An arginine stood out in this site, set in a loop just past a pair of acidic residues and just before a short helix. It belonged to the target, a bacterial DUF5615 domain-containing protein, and the binder was an antibody Fv. All structures and changes in binding described here were computed predictions, unconfirmed by measurement.

Target sequence: MTIRLYLDEDVRPLLATVLRSRGYDVLTAAEAGRTGEPDLNQLEYAASEGRAFVTHNIRDFQRLAKEYGQQGLRHGGIVFAPQMPFKDLLRLTLRMLSQVGEEAFQDRVEWLTRFHG

Starting Fv: VH: EVQLQESGPSLVKPSQTLSLTCSVTGDSITYYEWSWIRKFPGNKLEYMGYIDYDGGTAYHPSLKSRISITRDTSKNQYYLQLNSVTTEDTATYYCARSTGRYWGQGTSVTVSS VL: DIVLTQSPATLSVTPGDSVSLSCRASQSIHADLHWYQQKSHESPRLLIKYATQLVSGIPSRFSGSGSGTDFTLSINSVETEDFGMYFCQQYFDDVYTFGGGTKLEIK

Here is the predicted structure of the unmutated complex.
Amino acid sequence: MTIRLYLDEDVRPLLATVLRSRGYDVLTAAEAGRTGEPDLNQLEYAASEGRAFVTHNIRDFQRLAKEYGQQGLRHGGIVFAPQMPFKDLLRLTLRMLSQVGEEAFQDRVEWLTRFHG
Amino acid sequence: EVQLQESGPSLVKPSQTLSLTCSVTGDSITYYEWSWIRKFPGNKLEYMGYIDYDGGTAYHPSLKSRISITRDTSKNQYYLQLNSVTTEDTATYYCARSTGRYWGQGTSVTVSS
Amino acid sequence: DIVLTQSPATLSVTPGDSVSLSCRASQSIHADLHWYQQKSHESPRLLIKYATQLVSGIPSRFSGSGSGTDFTLSINSVETEDFGMYFCQQYFDDVYTFGGGTKLEIK
Repeated sequence: MTIRLYLDEDVRPLLATVLRSRGYDVLTAAEAGRTGEPDLNQLEYAASEGRAFVTHNIRDFQRLAKEYGQQGLRHGGIVFAPQMPFKDLLRLTLRMLSQVGEEAFQDRVEWLTRFHG
Repeated sequence: EVQLQESGPSLVKPSQTLSLTCSVTGDSITYYEWSWIRKFPGNKLEYMGYIDYDGGTAYHPSLKSRISITRDTSKNQYYLQLNSVTTEDTATYYCARSTGRYWGQGTSVTVSS
Repeated sequence: DIVLTQSPATLSVTPGDSVSLSCRASQSIHADLHWYQQKSHESPRLLIKYATQLVSGIPSRFSGSGSGTDFTLSINSVETEDFGMYFCQQYFDDVYTFGGGTKLEIK
């Protein structure tokens, strides 16, 4: 199974559009009507949907990911993406999606930049 | 909380190099794209360029021959260098995090003989 | 590079009027368009991200619409604090150009 994504509200909406055109399952916080909700609610929603959460808000979600692990809570994966030009964002996300399956990505916390090449 | 602060000279002579520093607190400059923008007299904004998470840069084509954006990750600072300035470079210079949520307060630079 | 054309250059209105400001891109930028307000002696303030998404803390009288090449910032019932400069900015390519701005001024 290919990783299904949930994009934080600050991640470019064009990423969702392009990934869907290539057959990937992507949902954004804006599309889910969850813009402005607390960080914990965003992570809980992504986890309940079995989606990997992609965010530029690295510091806050590093803390939340640690708390999730300490409490034994499960999630579909968390991806920390530095803010970057769209061509890099798309390229690295496509590489991640091609290299790791959804089952293997459960409870993983990864930097998107790990997928440079 | 994220804060940006520009620093540098307020007066530069024509043909000299303008050098500005942006000091960032509250987050790591390696997590984001960081921009330089200037506002000319007459309220026109010009995007000058950015430095990204791994030190890559992009510059406005009109400035490409004389602009350099660099960083020092150990100081959490990034820099603007603009060579061979003219009076047309007189502006208020801003540093900003690229999605435009956080801006410095701006520093006024006059280029005059 | 991508050119953003804002119109009108100046818009004179009375508080309470509703207004629309236009930004037109020289090529499709999809939804990668932000709107800023800049008052005298202040840094720009982000109002709308990605064409339509209102930024937290910005009054709901502000809204954005459009995609592709044609974008609109709407202010429903202008207040005295809204007068100033408004800029669009594209985030589509590597050089995030601004429009020329619209000055919103009191009639």

Binder residues carry H: for the heavy chain or L: for the light chain, and target residues have no prefix. Numbering runs sequentially along each chain, without an antibody numbering scheme.

In the starting model, the light chain covered that arginine, R12, along with E9, D10, P13 and L14. The heavy chain lay across the loop from P82 to P85 and reached I58, W111 and T113. Each step made one mutation in the parent, meaning the best design up to that point.

## Step 1: L:Y91S

L:Y91, in CDR-L3, made a hydrogen bond to R12 through its backbone. With serine in its place, the design ranked far better, and L:Y91S was carried forward.

The serine only grazed R12. Across the interface, H:E33 gained a backbone hydrogen bond to Q83, while H:Y32 lost its bond to the backbone of the target's H56. The serine's own contacts did not explain so large a gain. Removing a bulky ring may have let the Fv settle differently against the target.

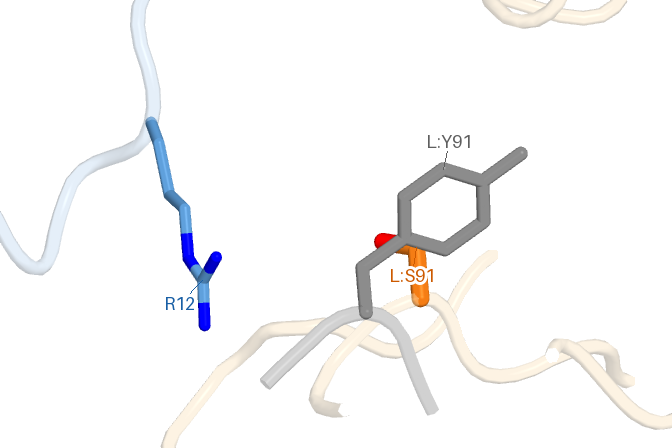
L:Y91S beside R12, with the old side chain in gray, the new one in orange and the target in blue. In every panel, a dashed line is a polar contact in that particular model; the discussion ignores those that don't recur across predictions.

## Step 2: H:G26R

In the parent, H:G26 of CDR-H1 just brushed R59. An arginine here ranked about the same, so the parent was kept.

H:R26 formed a backbone hydrogen bond to R59, as glycine had in the starting model. Such a bond needs no particular side chain, and the added one apparently found nothing useful to do.

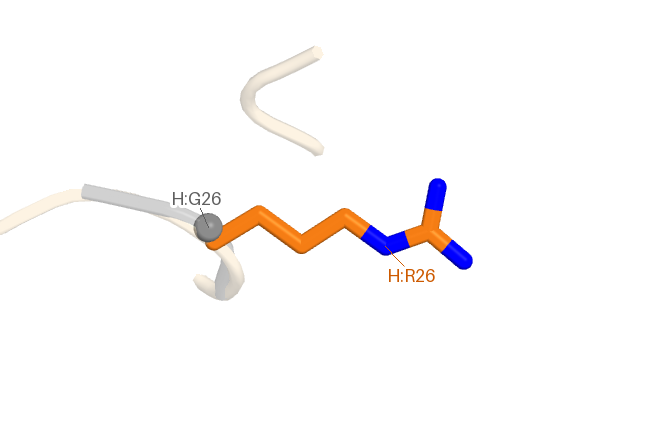
H:G26R, with no target residue near enough to be drawn.

## Step 3: L:A31S

L:A31, in CDR-L1, had no consistent contact with the target. The serine variant ranked better and became the new parent.

L:S31 touched P13 only lightly, but its neighbour L:H30 now packed against P13 and hydrogen-bonded to T17. The benefit was probably indirect, with the small polar side chain favouring a loop position that brought the histidine onto the target helix.

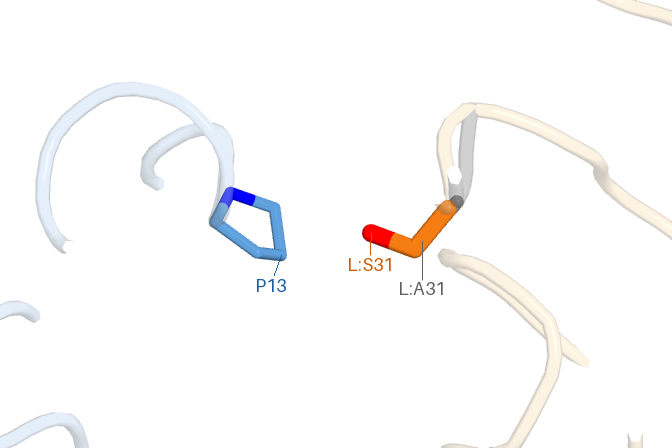
L:A31S next to the target's P13.

## Step 4: H:E33I

H:E33, in CDR-H1, lay against Q83 and bonded to it through its backbone. Substituting isoleucine gave a design that ranked better, and the mutation was retained.

Isoleucine kept both interactions and added packing against M84. Nearby, H:D52 came to rest on P85 and H:Y53 on T113. With a methionine flanked by prolines, this target loop is largely nonpolar, so a branched hydrocarbon likely suited it better than a carboxylate, which is costly to take out of water.

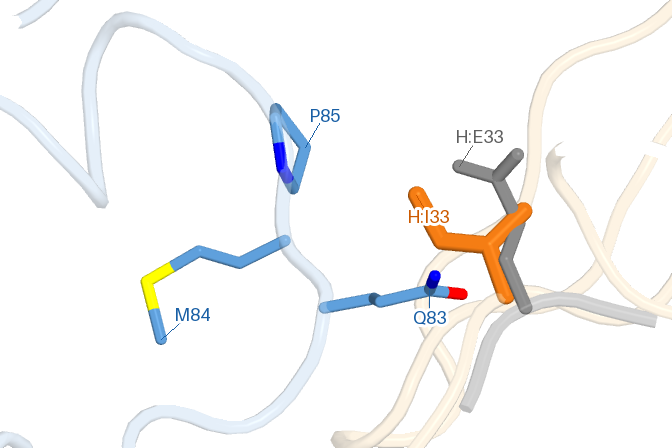
H:E33I facing Q83, M84 and P85.

## Step 5: H:Y50I

H:Y50, in CDR-H2, made only glancing contact with P85. Changing it to isoleucine left the ranking essentially unchanged, and the parent stayed.

The isoleucine had no persistent target contact. The ring had evidently been contributing little, which fitted a position at the margin of the interface.

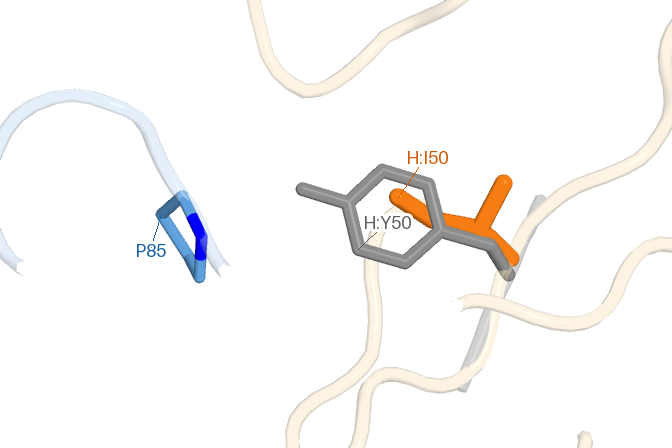
H:Y50I near the target's P85.

## Step 6: H:Y31R

H:Y31, in CDR-H1, packed against I58 and W111, and its main chain hydrogen-bonded to that of Q83. The arginine variant ranked worse and was dropped.

Arginine preserved all of those contacts, and H:Y32 even regained its bond to the H56 backbone, so the contacts alone did not account for the decline. A flexible, charged side chain may simply have covered an isoleucine and a tryptophan less well than an aromatic ring did.

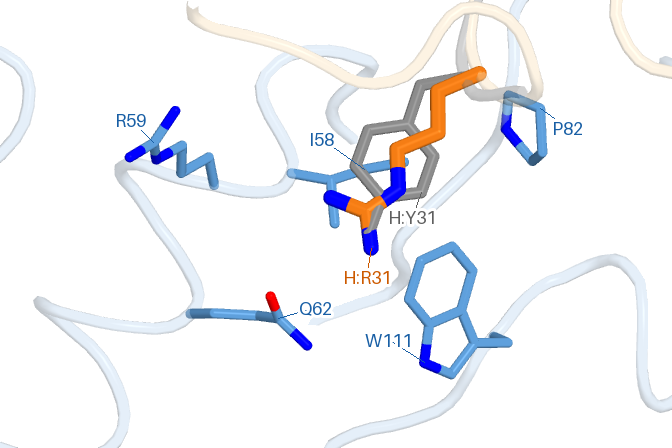
H:Y31R among I58, R59, Q62, P82 and W111.

## Step 7: L:Y50E

L:Y50, in CDR-L2, hydrogen-bonded to the backbone of D10 and packed against D10, R12 and P13. With glutamate there, the design ranked far worse than the parent.

Only the P13 contact survived, and L:H30 lost its hold on both P13 and T17. Glutamate offered neither the ring's broad face nor a hydroxyl to donate a hydrogen bond. Its negative charge close to E9 and D10 may have added to the penalty.

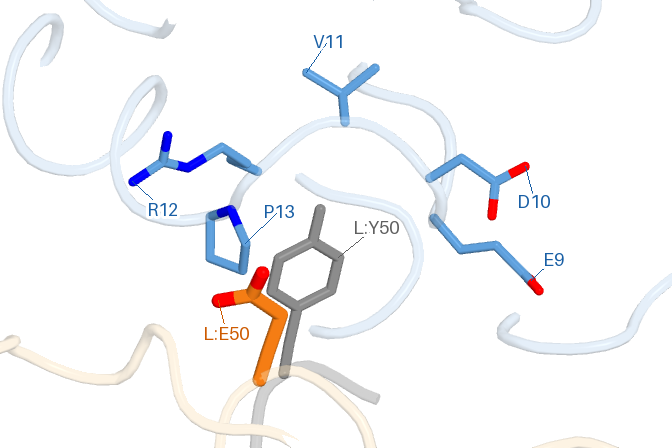
L:Y50E alongside the target stretch from E9 to P13.

## Step 8: L:Y50P

The same tyrosine, with its bond to D10 and its packing on D10, R12 and P13, was next replaced by proline. This variant ranked far worse and was set aside.

No reliable binding pose emerged, so there were no new contacts to interpret. Proline would have removed the ring and hydroxyl, and could also have distorted the CDR-L2 turn.

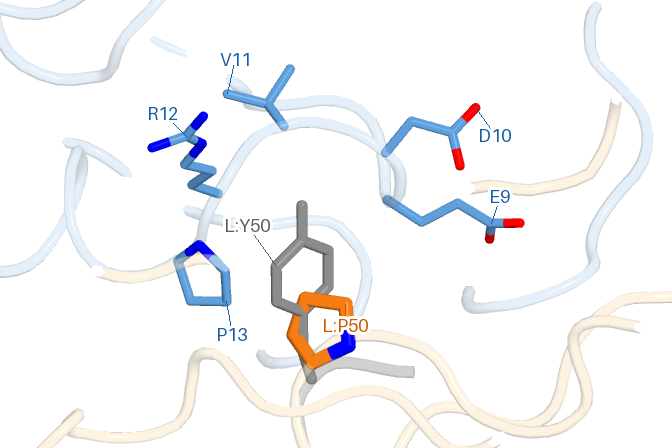
L:Y50P shown with E9, D10, V11, R12 and P13.

## Step 9: H:I33K

H:I33 packed against Q83 and M84 while holding a backbone hydrogen bond to Q83. Lysine ranked worse, and the isoleucine remained.

Like the original glutamate, lysine kept the Q83 interactions but missed M84. Some added packing of L:D32 on R12 did not make up the difference. Since both charges fell short of isoleucine, nonpolar contact with M84 seemed to matter more than the sign of the charge.

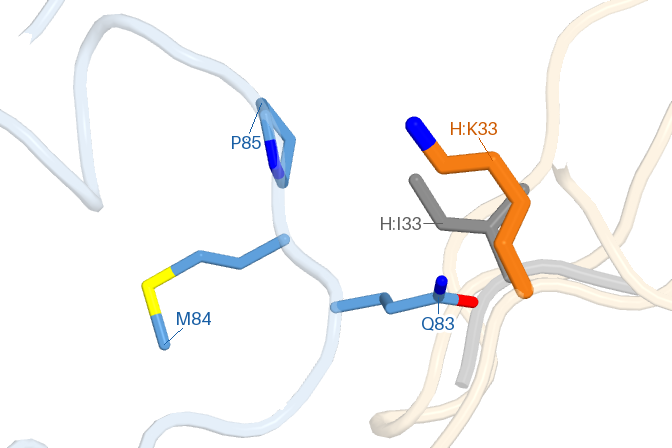
H:I33K opposite Q83, M84 and P85.

## Step 10: H:D52F

H:D52, in CDR-H2, rested against P85. Putting phenylalanine there produced a design that ranked worse, so it went no further.

The ring also packed on P85 and found no additional partner, which left the loss unexplained by contacts. Aromatic rings often pair well with proline, but here the small aspartate may have fitted more easily or helped to shape its own loop.

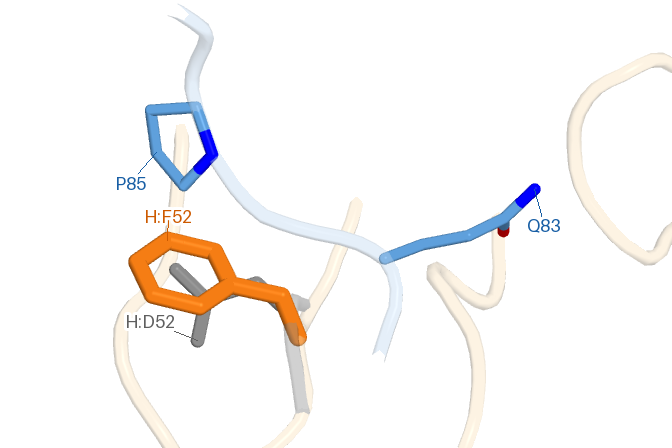
H:D52F with the target's Q83 and P85.

## Step 11: H:Y53Q

H:Y53, also in CDR-H2, spread across P82, M84 and T113. The glutamine variant ranked far worse and was not kept.

Glutamine reached only P82. In addition, H:I33 and the CDR-H3 residue H:S98 both lost their backbone bonds to Q83, and H:D52 came off P85. The tyrosine probably anchored this side of the interface, holding its neighbours in register in a way that a slimmer polar side chain could not.

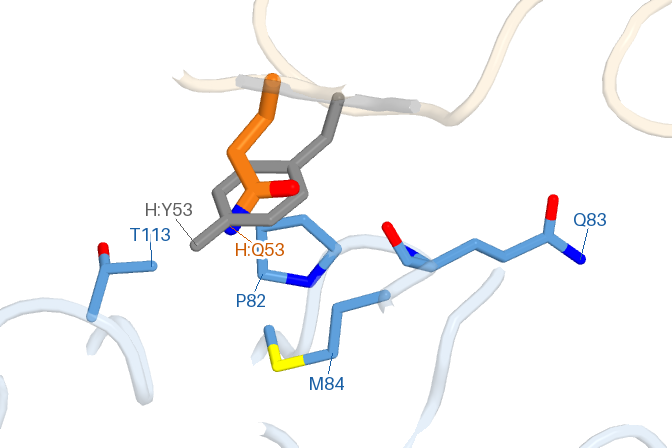
H:Y53Q near P82, Q83, M84 and T113.

## Step 12: H:I33P

Proline was then tried in place of H:I33, which bonded to Q83 through its backbone and packed on Q83 and M84. The result ranked far worse than the parent.

The complex could not be modelled with confidence. Glutamate, isoleucine and lysine had all kept the backbone bond, whereas proline lacks an amide hydrogen and restricts the main chain. It likely disrupted that bond or the local conformation, so being nonpolar was not enough.

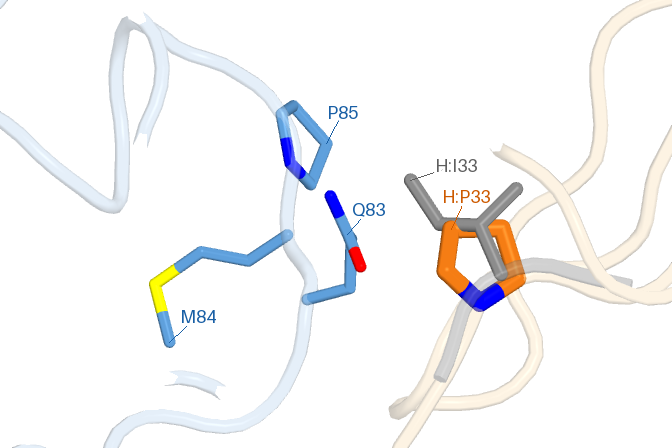
H:I33P shown with Q83, M84 and P85.

## Step 13: L:D32T

L:D32, in CDR-L1, formed a salt bridge with R12. When it was changed to threonine, the design ranked far worse, and the parent was retained.

The prediction gave no dependable pose. Loss of the negative charge facing R12 was the obvious suspect, although threonine also differs from aspartate in shape.

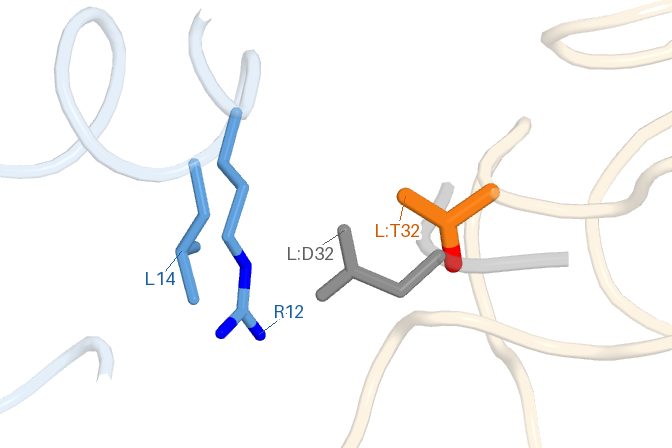
L:D32T with the target's R12 and L14.

## Step 14: L:Y50K

Lysine took the place of L:Y50, the ring that lay over D10, R12 and P13 and bonded to the D10 backbone. This design ranked far worse and was discarded.

Its placement on the target was uncertain. A positive charge might have complemented E9 and D10, but it would also have sat near R12 and L:K49. Taken with glutamate and proline, the result suggested that the tyrosine's shape and hydroxyl were what this position needed.

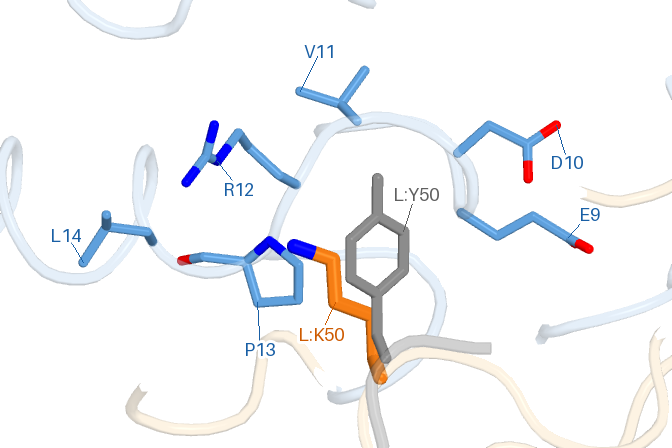
L:Y50K, laid onto the parent's pose, beside the target stretch from E9 to L14.

## Step 15: L:D32N

L:D32, the salt-bridge partner of R12, was changed to asparagine. The variant ranked far worse, leaving the parent in place.

Again no trustworthy pose was found. Asparagine has nearly the size and shape of aspartate but no charge, so together with threonine it pointed to the carboxylate as the feature that mattered.

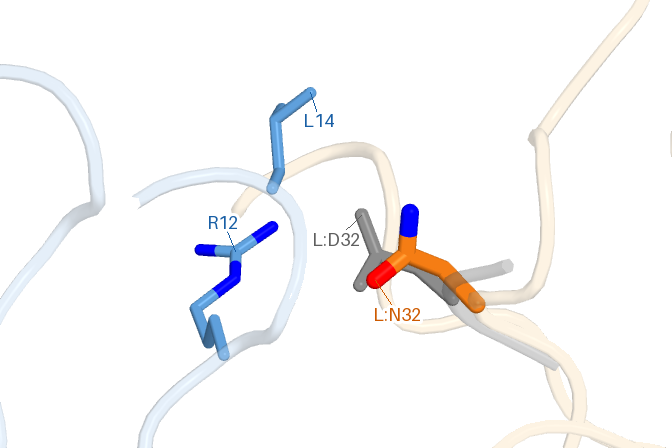
L:D32N shown with R12 and L14.

## The best design and its site

The best design was the one reached in step 4, carrying L:Y91S + L:A31S + H:E33I. It ranked far better than the starting Fv, and its interface was predicted with confidence.

Final Fv: VH: EVQLQESGPSLVKPSQTLSLTCSVTGDSITYYIWSWIRKFPGNKLEYMGYIDYDGGTAYHPSLKSRISITRDTSKNQYYLQLNSVTTEDTATYYCARSTGRYWGQGTSVTVSS VL: DIVLTQSPATLSVTPGDSVSLSCRASQSIHSDLHWYQQKSHESPRLLIKYATQLVSGIPSRFSGSGSGTDFTLSINSVETEDFGMYFCQQSFDDVYTFGGGTKLEIK

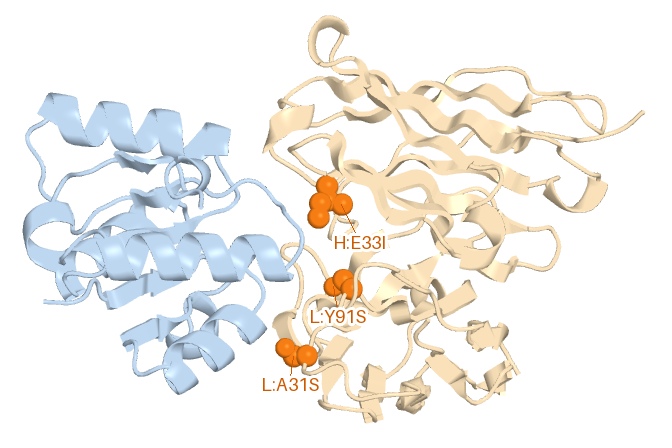
The whole final complex, with the target in pale blue, the binder in pale orange and the side chains that differ from the start as orange spheres.

Around R12, the predictions favoured an aspartate at L:32 for the salt bridge and a tyrosine at L:50 to cover D10, R12 and P13. Serine was preferred to tyrosine at L:91 and to alanine at L:31, probably through indirect effects. L:K49 paired with E9 and D10, L:H30 met P13, L14 and T17, and L:F92 contacted R12 and L14, though none of these was tested by mutation.

On the heavy-chain side, the predictions favoured aromatic and nonpolar cover: tyrosine at H:53 over P82, M84 and T113, tyrosine at H:31 over I58 and W111, and isoleucine at H:33 against M84, with backbone hydrogen bonds to Q83 intact. H:26 and H:50 each tolerated the one change tried. The changes to avoid for predicted binding were neutralizing L:D32, replacing the tyrosines at L:50, H:31 or H:53, putting a charge or proline at H:33, and adding a bulky ring at H:52.